# Side-chain replacements in a minibinder against a bacterial RES domain protein

Target, a bacterial RES domain-containing protein: MAAETRSFWRIVKHRYAAHAMDGEGARLYGGRWNLRDTTAVYLSESLSLAALELFVHLAPEDSRLRFVAIEVVVPADVAVETVGIGELPDDWTSEPPLEGTQRIGTEWCESMRTAFLRIPSAIVPGEWNVLLNPRHPDWQRCATGKPVAFGFDGRMWKK

Starting binder, a 63-residue minibinder: MPRFRSRREGLEIARGADEENNSPMLNEIVRQIREEFGADAAREALDDMGLDYDEWLEAEEER

Computed backbone of the complex, before any changes:
């Protein structure tokens, strides 16, 4: 029988396509689930969630930007750890992000327990994003698709 | 925002914010680069991201 897989998605600006999975962006700046200097890659369980996670940070002038979508194909037997809602600090959806969730993701990265950490979306209740630790050996068992041009429908840029 | 340790650090943090699609924080970072290291450094940061300094400055002054 063919090996089972699942897919995660990342959308990046076109200029970052060749480096989309190296975790440098999050290392340089940090995010909701990592402290600065921790290498991590932010993925989503669906392309539509990846698009929403991106869009909430865009300004109207960003309509000129070129994006690519990249599929990450993960063998079904690669372990994925999940952080449940009940494990989170009460203020975990705060903007800007706070240390509580940053410490959770950073400690997971440092533990090297799994290559992937499934985390709830702060934007779409009931849906999930995924952190990738690209230094974890199971990452070498995954494949990335070729970058595919991605654009937001023009109607989305209305106020 | 904490002071950057160097011009190079500022540019790296700006790239990180840009790569992670955090436009509001990117603007704040570029503003701080300009304050700490001058217009040439802010121009370099924006050039690295494919953005024009004069356009950015004009929009910034309108905010």
């Amino acid at each position: 029988m063919a090996a089972e897989t699942r897919s995660f998605w990342r959308i990046v600006k076109h200029r970052y396509a060749a480096h989309a999975m190296d975790g440098e962006g999050a290392r340089l700046y940090g995010g909701r689930w990592n402290l600065r200097d921790t290498t991590a890659v932010y993925l989503s369980e669906s392309l539509s969630l990846a698009a929403l996670e991106l869009f909430v940070h865009l300004a109207p002038e960003d309509s000129r930007l070129r994006f690519v979508a990249i599929e990450v194909v993960v063998p079904a037997d690669v372990a994925v750890e999940t952080v449940g809602i009940g494990e989170l600090p009460d203020d975990w959806t705060s903007e800007p992000p706070l240390e509580g969730t940053q410490r959770i993701g950073t400690e997971w990265c440092e533990s090297m327990r799994t290559a992937f950490l499934r985390i709830p979306s702060a934007i779409v209740p009931g849906e999930w994003n995924v952190l990738l630790n690209p230094r974890h050996p199971d990452w070498q068992r995954c494949a990335t698709g070729k970058p595919v041009a991605f654009g937001f429908d023009g109607r989305m840029w209305k106020k | 925002m904490p002071r950057f340790r160097s011009r190079r650090e500022g540019l790296e943090i700006a790239r990180g914010a840009d790569e992670e699609n955090n436009s509001p924080m990117l603007n704040e970072i570029v503003r701080q680069i300009r304050e700490e290291f001058g217009a040439d450094a802010a121009r370099e940061a924006l050039d690295d991201m494919g953005l024009d300094y004069d356009e950015w400055l004009e929009a910034e002054e309108e905010r």

The site on the target included helical residues around Tyr29 and His57, a strand running from Arg10 to Lys13, and loop residues such as Arg15, Tyr16 and Arg36. All structures and outcomes here are a structural model's predictions, plausible but never checked by experiment. Each trial was compared with the parent sequence, meaning the best design up to that point.

## Trial 1

Serine in place of Ile13, methionine in place of Arg15 and alanine in place of Asn22 produced much looser predicted binding than the parent sequence, which was kept. In the first helix, Ile13 had rested on target Tyr29, and Arg15 on target Tyr16 and Leu28. Loop residue Asn22 had made little contact. Lost packing may have mattered, but the variant could not be reliably placed.

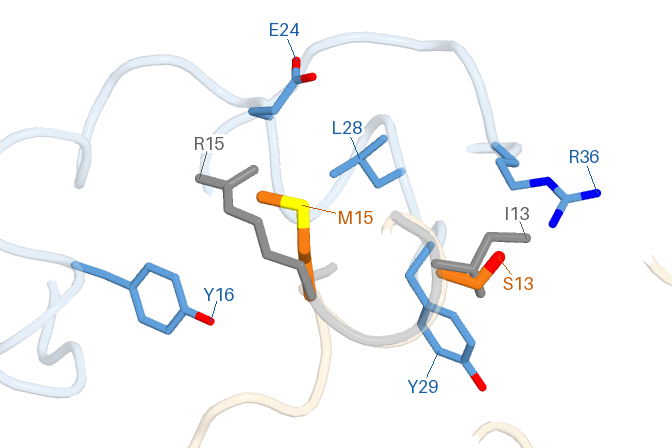
Methionine 15 and serine 13, overlaid on the parent's pose near target Tyr16, Leu28 and Tyr29, with old side chains gray, new ones orange and target residues blue. These views use one predicted model apiece and draw its polar contacts as dashes; the description keeps to bonds found in a majority of the models.

## Trial 2

Phenylalanine in place of Glu12, methionine in place of Arg15, glutamine in place of Asp18 and threonine in place of Glu19 appeared to impair modelled binding severely. No dependable pose emerged, and the variant was dropped. These first-helix residues had covered target Leu28, Tyr16 and Gly25, with Asp18 also forming salt bridges to target Lys13 and Arg15. No single replacement could be blamed.

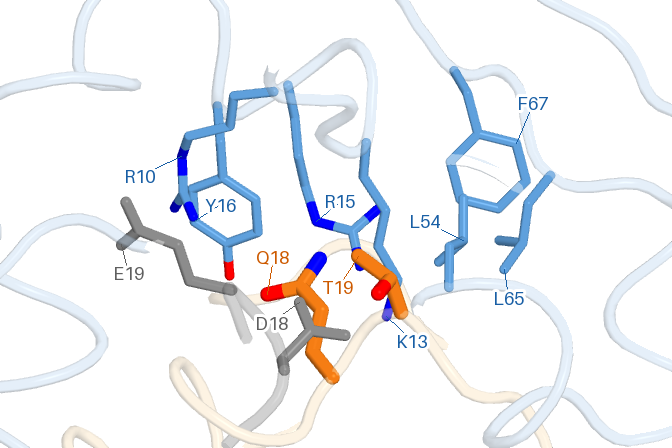
Threonine 19 and glutamine 18, overlaid on the parent's pose near target Lys13, Arg15 and Tyr16.

## Trial 3

According to the structural model, aspartate in place of both Glu20 and Glu36 greatly decreased binding, so the parent sequence stayed. Glu36 had no consistent contact, whereas Glu20 had reached target Arg10 and the Ala26 backbone. Aspartate, one carbon shorter, perhaps fell short of them, though its pose was too uncertain to tell.

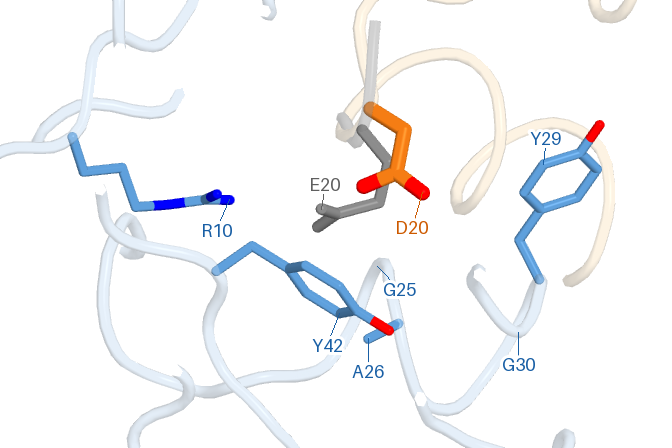
Aspartate in place of Glu20, near target Arg10, Gly25 and Ala26.

## Trial 4

From what the model said, aspartate in place of Glu12, asparagine in place of Asp18, histidine in place of Met25 and tyrosine in place of Ile29 likely had no effect on binding. None was retained. Asp12 still lay against target Leu28. Asn18 lost the salt bridges but hydrogen-bonded to target Lys13 and Tyr16. Both new second-helix rings met target Tyr29, with His25 adding a hydrogen bond, while binder Ile13 lost that contact. Gains and losses may have cancelled.

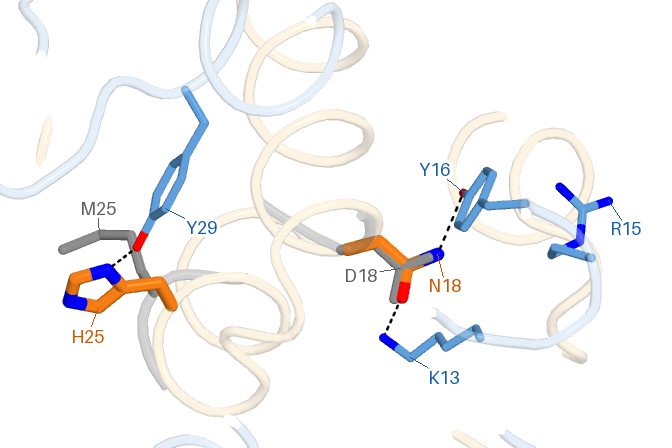
Asparagine 18 and histidine 25, with target Lys13, Arg15, Tyr16 and Tyr29.

## Trial 5

The model suggested that tyrosine in place of Ile13, tryptophan in place of Arg15 and aspartate in place of Met49 left affinity far lower than before, and all were discarded. The original residues had contacted target Tyr29, Tyr16 and Leu28, and the third-helix Met49 backbone had bonded to target Arg15. Bulky rings may have fitted poorly, but there was no trustworthy pose to inspect.

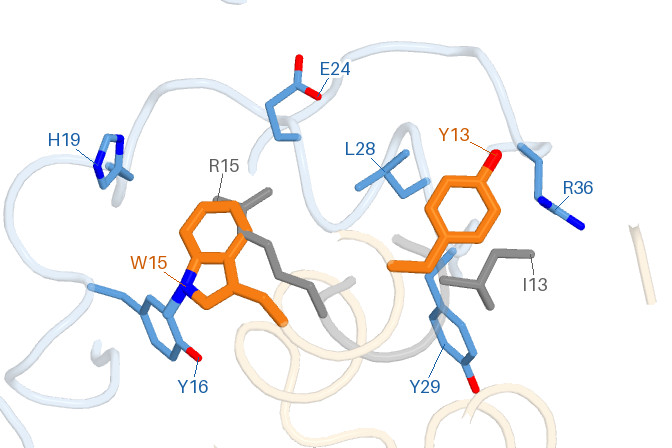
Tryptophan 15 and tyrosine 13, near target Tyr16, Leu28 and Tyr29.

## Trial 6

For methionine in place of Glu20 and lysine in place of Pro24, predicted binding was higher, and this became the parent sequence. Met20 gave up the salt bridge to target Arg10 and the bond to Ala26, but packed against target Gly25, Ala26, Tyr29 and Tyr42. A flexible, nonpolar chain plausibly suited those aromatic surroundings. Lys24, early in the second helix, only grazed the target, although neighbouring Ser23 gained a backbone-to-backbone hydrogen bond with target His57. Either replacement could have helped.

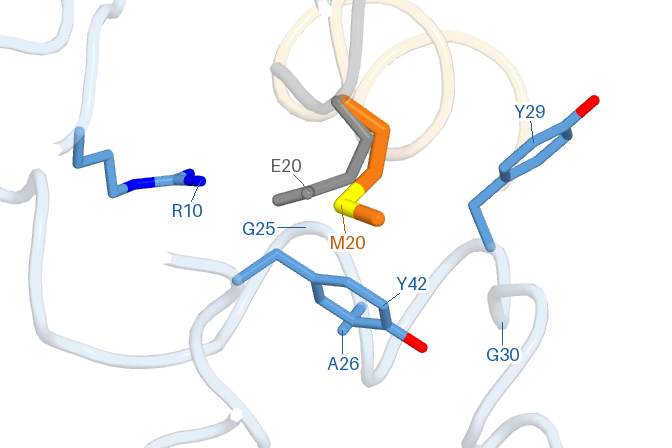
Methionine in place of Glu20, among target Gly25, Ala26, Tyr29 and Tyr42.

## Trial 7

Glutamate in place of Asp18, leucine in place of Glu19 and serine in place of Asp47 produced tighter predicted binding, and all were carried forward. Glu18 kept the links to target Lys13 and Tyr16 but not Arg15. Leu19 lay against target Tyr16, Glu24 and Gly25, and removed a negative charge from beside target Asp22, which may have eased repulsion. Position 47 had no regular contact before or after.

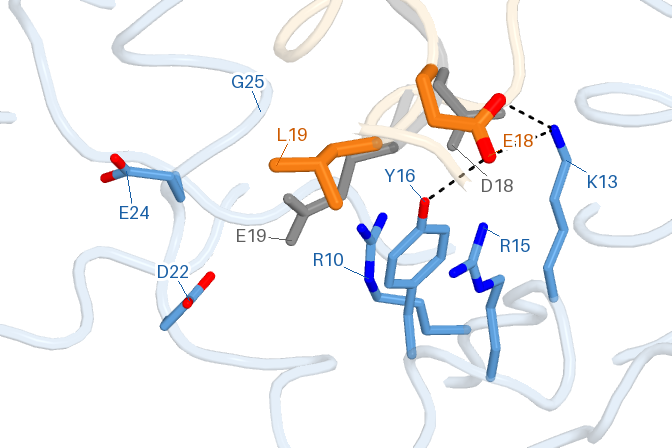
Leucine 19 and glutamate 18, with target Lys13, Tyr16, Asp22, Glu24 and Gly25.

## Trial 8

Aspartate in place of both Glu12 and Asn27, with threonine in place of Met49, appeared to have no effect on modelled binding, so the parent sequence stood. Asp12 kept its contact with target Leu28, while Asp27 brought a like charge near target Glu61. Thr49 preserved the hydrogen bond to target Arg15, which came from the binder's backbone.

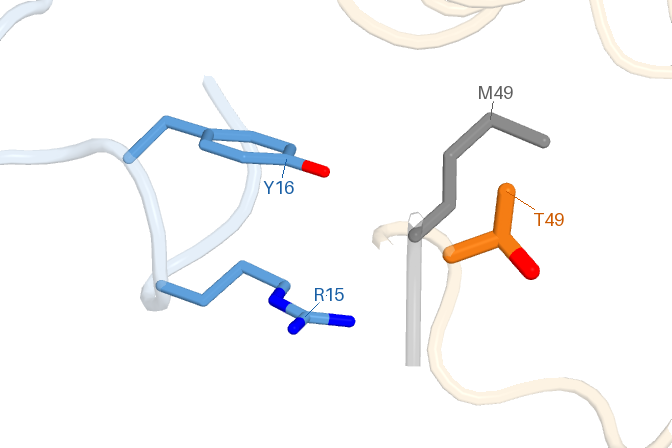
Threonine in place of Met49, beside target Arg15 and Tyr16.

## Trial 9

According to the structural model, glycine in place of Arg15 and aspartate in place of Asn21 sharply decreased binding. Neither was kept, and no convincing pose emerged. Arg15 had covered target Leu28, which glycine has no side chain to do. Loop residue Asn21 had touched target Leu54 and hydrogen-bonded to the target Ile11 backbone, and aspartate lacks its donor group.

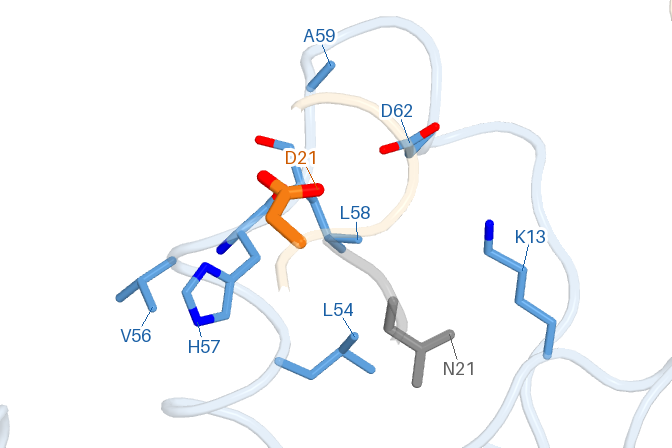
Aspartate in place of Asn21, overlaid on the parent's pose near target Lys13 and Leu54.

## Trial 10

From what the model said, glutamate in place of Met25 and valine in place of Met49 likely left binding unchanged, and they were not adopted. Glu25 still leaned on target Tyr29 and added a hydrogen bond, as histidine had. Val49 kept the backbone bond to target Arg15. Both positions seemed fairly tolerant.

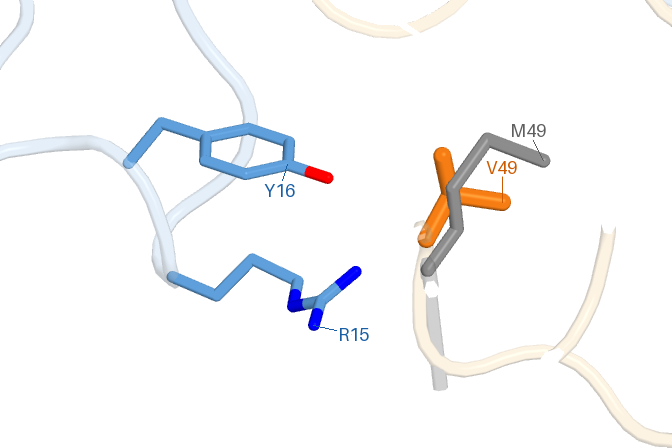
Valine in place of Met49, beside target Arg15 and Tyr16.

## Trial 11

The model suggested that valine in place of Ser23, alanine in place of Met49 and leucine in place of Ala59 left affinity much lower, so the parent sequence remained. Ser23 had hydrogen-bonded to target Asp62 and the His57 backbone. Valine, lacking a hydroxyl, merely brushed both. Ala49 lost the bond to target Arg15. These losses probably outweighed the new packing of fourth-helix Leu59 on target Glu61.

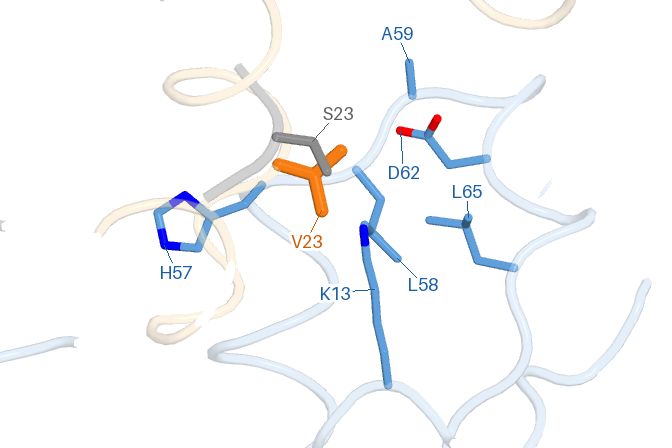
Valine in place of Ser23, near target His57, Leu58 and Asp62.

## Trial 12

For lysine in place of Met20 and aspartate in place of Lys24, predicted binding was far lower, and both were dropped. Lys20 lost contact with target Ala26 and Tyr42, perhaps because its charged tip suited that spot poorly. In the parent's current pose, Lys24 had hydrogen-bonded to the backbones of target Val56 and His57. Asp24 made neither bond.

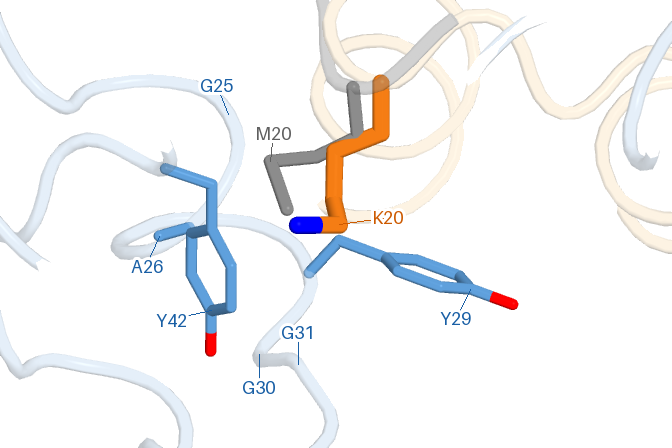
Lysine in place of Met20, near target Gly25, Ala26, Tyr29 and Tyr42.

## Trial 13

Aspartate in place of Gly16, isoleucine in place of Leu19, phenylalanine in place of Asn22 and valine in place of Met25 produced much looser predicted binding and no credible pose. The variant was set aside. Gly16 had sat near target Gly25, Leu28 and Tyr29, where a side chain might crowd the interface. The other three had packed on target Tyr16, His57 and Tyr29, respectively, so the cause was unclear.

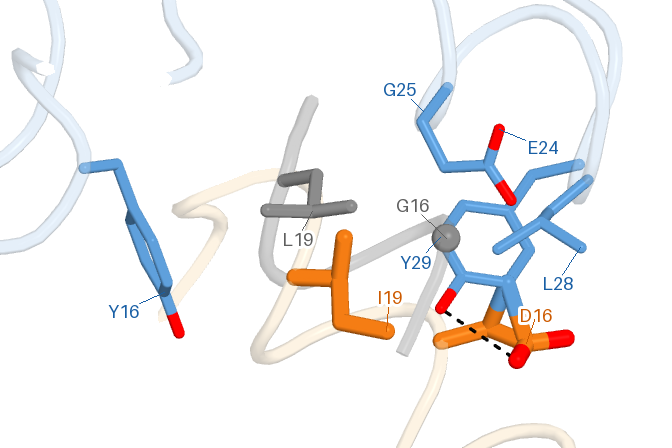
Isoleucine 19 and aspartate 16, near target Tyr16, Gly25, Leu28 and Tyr29.

## Trial 14

Isoleucine in place of Met49, lysine in place of Leu51, leucine in place of Ala59 and methionine in place of Glu60 appeared to improve modelled binding, giving a new parent sequence. Ile49 kept the backbone bond to target Arg15. Leu59 packed on target Glu61, Met60 skimmed it, and binder Asn27 gained a hydrogen bond to it. Yet loop residue Lys51 put a positive charge near target Lys13, so the contacts only partly explained the gain.

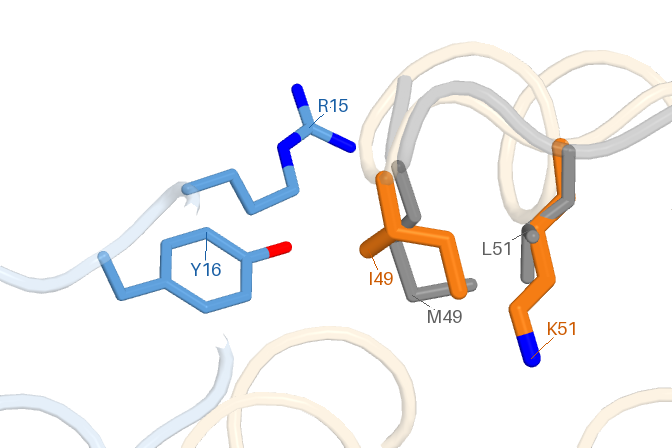
Isoleucine 49 and lysine 51, shown with target Arg15 and Tyr16.

## Trial 15

According to the structural model, serine in place of Glu12, asparagine in place of Ile13, isoleucine in place of Met20 and alanine in place of Arg63 greatly decreased binding. The variant had no reliable pose and was discarded. Glu12 and terminal Arg63 had formed salt bridges with target Arg36 and Glu61, respectively, which neither new residue could do. Ile13 and Met20 had both packed on target Tyr29.

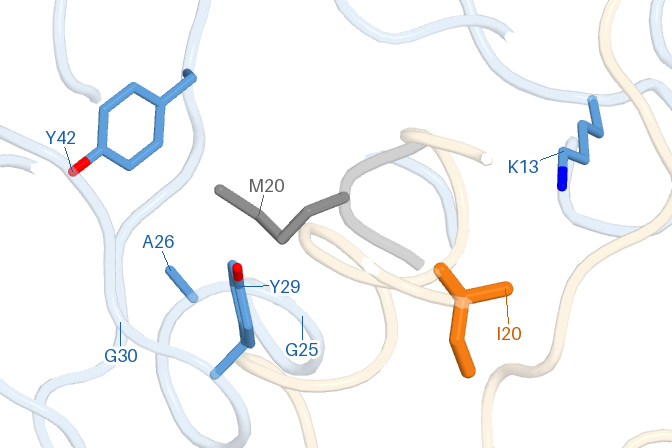
Isoleucine in place of Met20, overlaid on the parent's pose near target Ala26, Tyr29 and Tyr42.

## Trial 16

From what the model said, aspartate in place of Glu9 and tyrosine in place of Leu19 likely diminished binding substantially, so the parent sequence was kept. First-helix Asp9 still paired with target Arg36, though binder Glu12 no longer did. Tyr19 retained leucine's contacts and added target Leu28. The contacts did not readily explain so large a drop.

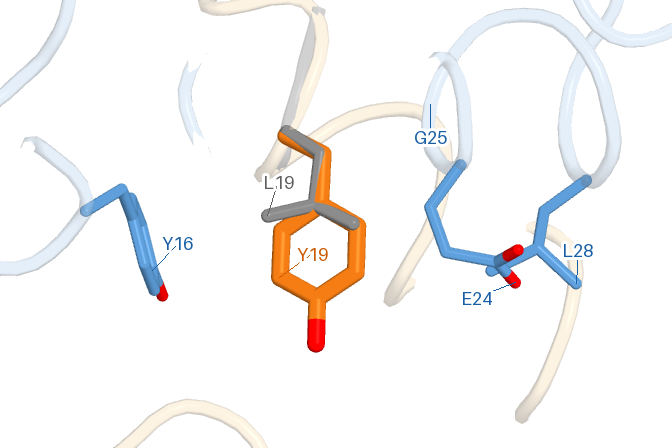
Tyrosine in place of Leu19, with target Tyr16, Glu24, Gly25 and Leu28.

## Trial 17

The model suggested that tyrosine in place of Glu12, valine in place of Ile13, leucine in place of Asn21 and tryptophan in place of Arg63 left affinity far lower, and none was retained. Tyr12 and Val13 lost target Arg36, and Trp63 lost target Glu61. Leu21 added packing on target Val12, Lys13 and Phe67 but gave up the hydrogen bond to Ile11. The extra nonpolar contact apparently could not compensate.

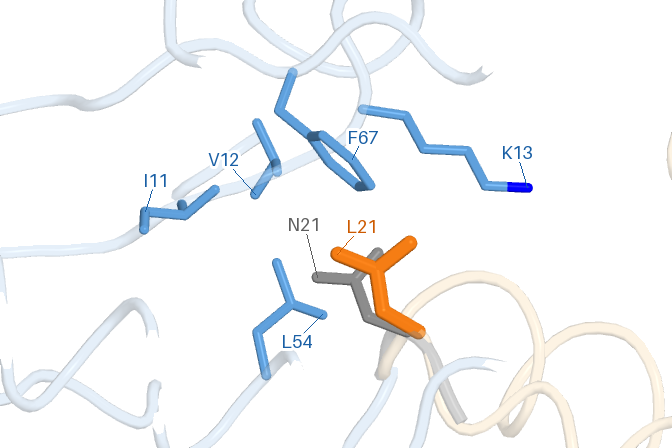
Leucine in place of Asn21, among target Ile11, Val12, Lys13, Leu54 and Phe67.

## Trial 18

For phenylalanine in place of both Gly16 and Met60, with valine in place of Asn21, predicted binding was much lower, and the parent sequence stayed. The pose was uncertain. A ring at position 16 may have crowded target Gly25, Leu28 and Tyr29, and valine's side chain could not bond to target Ile11. Met60 had hardly contacted the target.

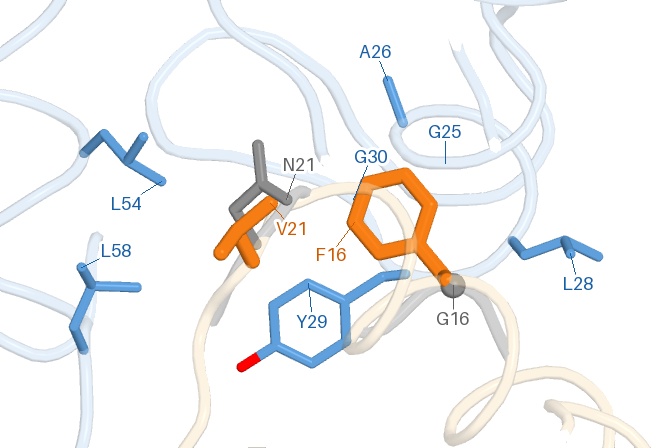
Valine 21 and phenylalanine 16, overlaid on the parent's pose near target Leu28, Tyr29 and Leu54.

## What the target wants from a binder

The best design combined the replacements from trials 6, 7 and 14. It had a confidently modelled interface and far better predicted binding than the start.

Final binder: MPRFRSRREGLEIARGAELMNNSKMLNEIVRQIREEFGADAAREALSDIGKDYDEWLELMEER

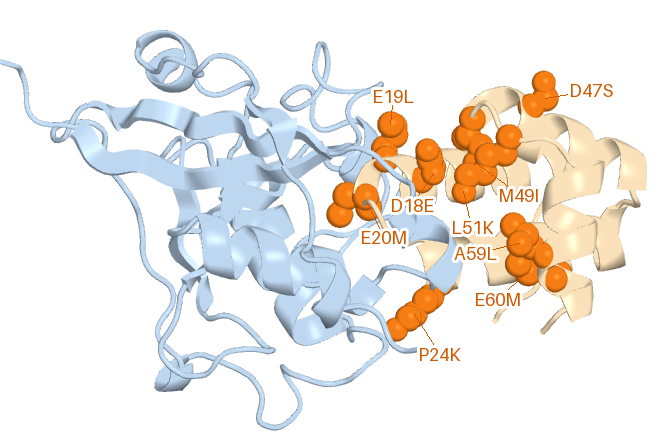
The whole final complex, with the target pale blue, the binder pale orange and side chains that differ from the start as orange spheres.

Because replacements came in groups, individual preferences are inferences. The predictions favored nonpolar binder residues on the target's Tyr16 and Tyr29 surface: Ile13, Leu19 and a flexible Met20 reaching target Tyr42, with tiny Gly16 alongside and Arg15 covering target Leu28.

Around that patch, they favored polar binder contacts: Glu18 to target Lys13 and Tyr16, Asn21 to the target Ile11 backbone, and Ser23 and Lys24 around target His57. Acids at positions 9 and 12 paired with target Arg36, while Asn27, Leu59 and Arg63 met target Glu61. Positions 25 and 49 accepted several side chains.

The predictions argued against charge or β-branching at position 20, threonine, isoleucine or tyrosine at 19, and valine at 23. Every variant that replaced binder Ile13, Arg15, Gly16 or Asn21 was also predicted to bind far worse, so those appeared best left alone.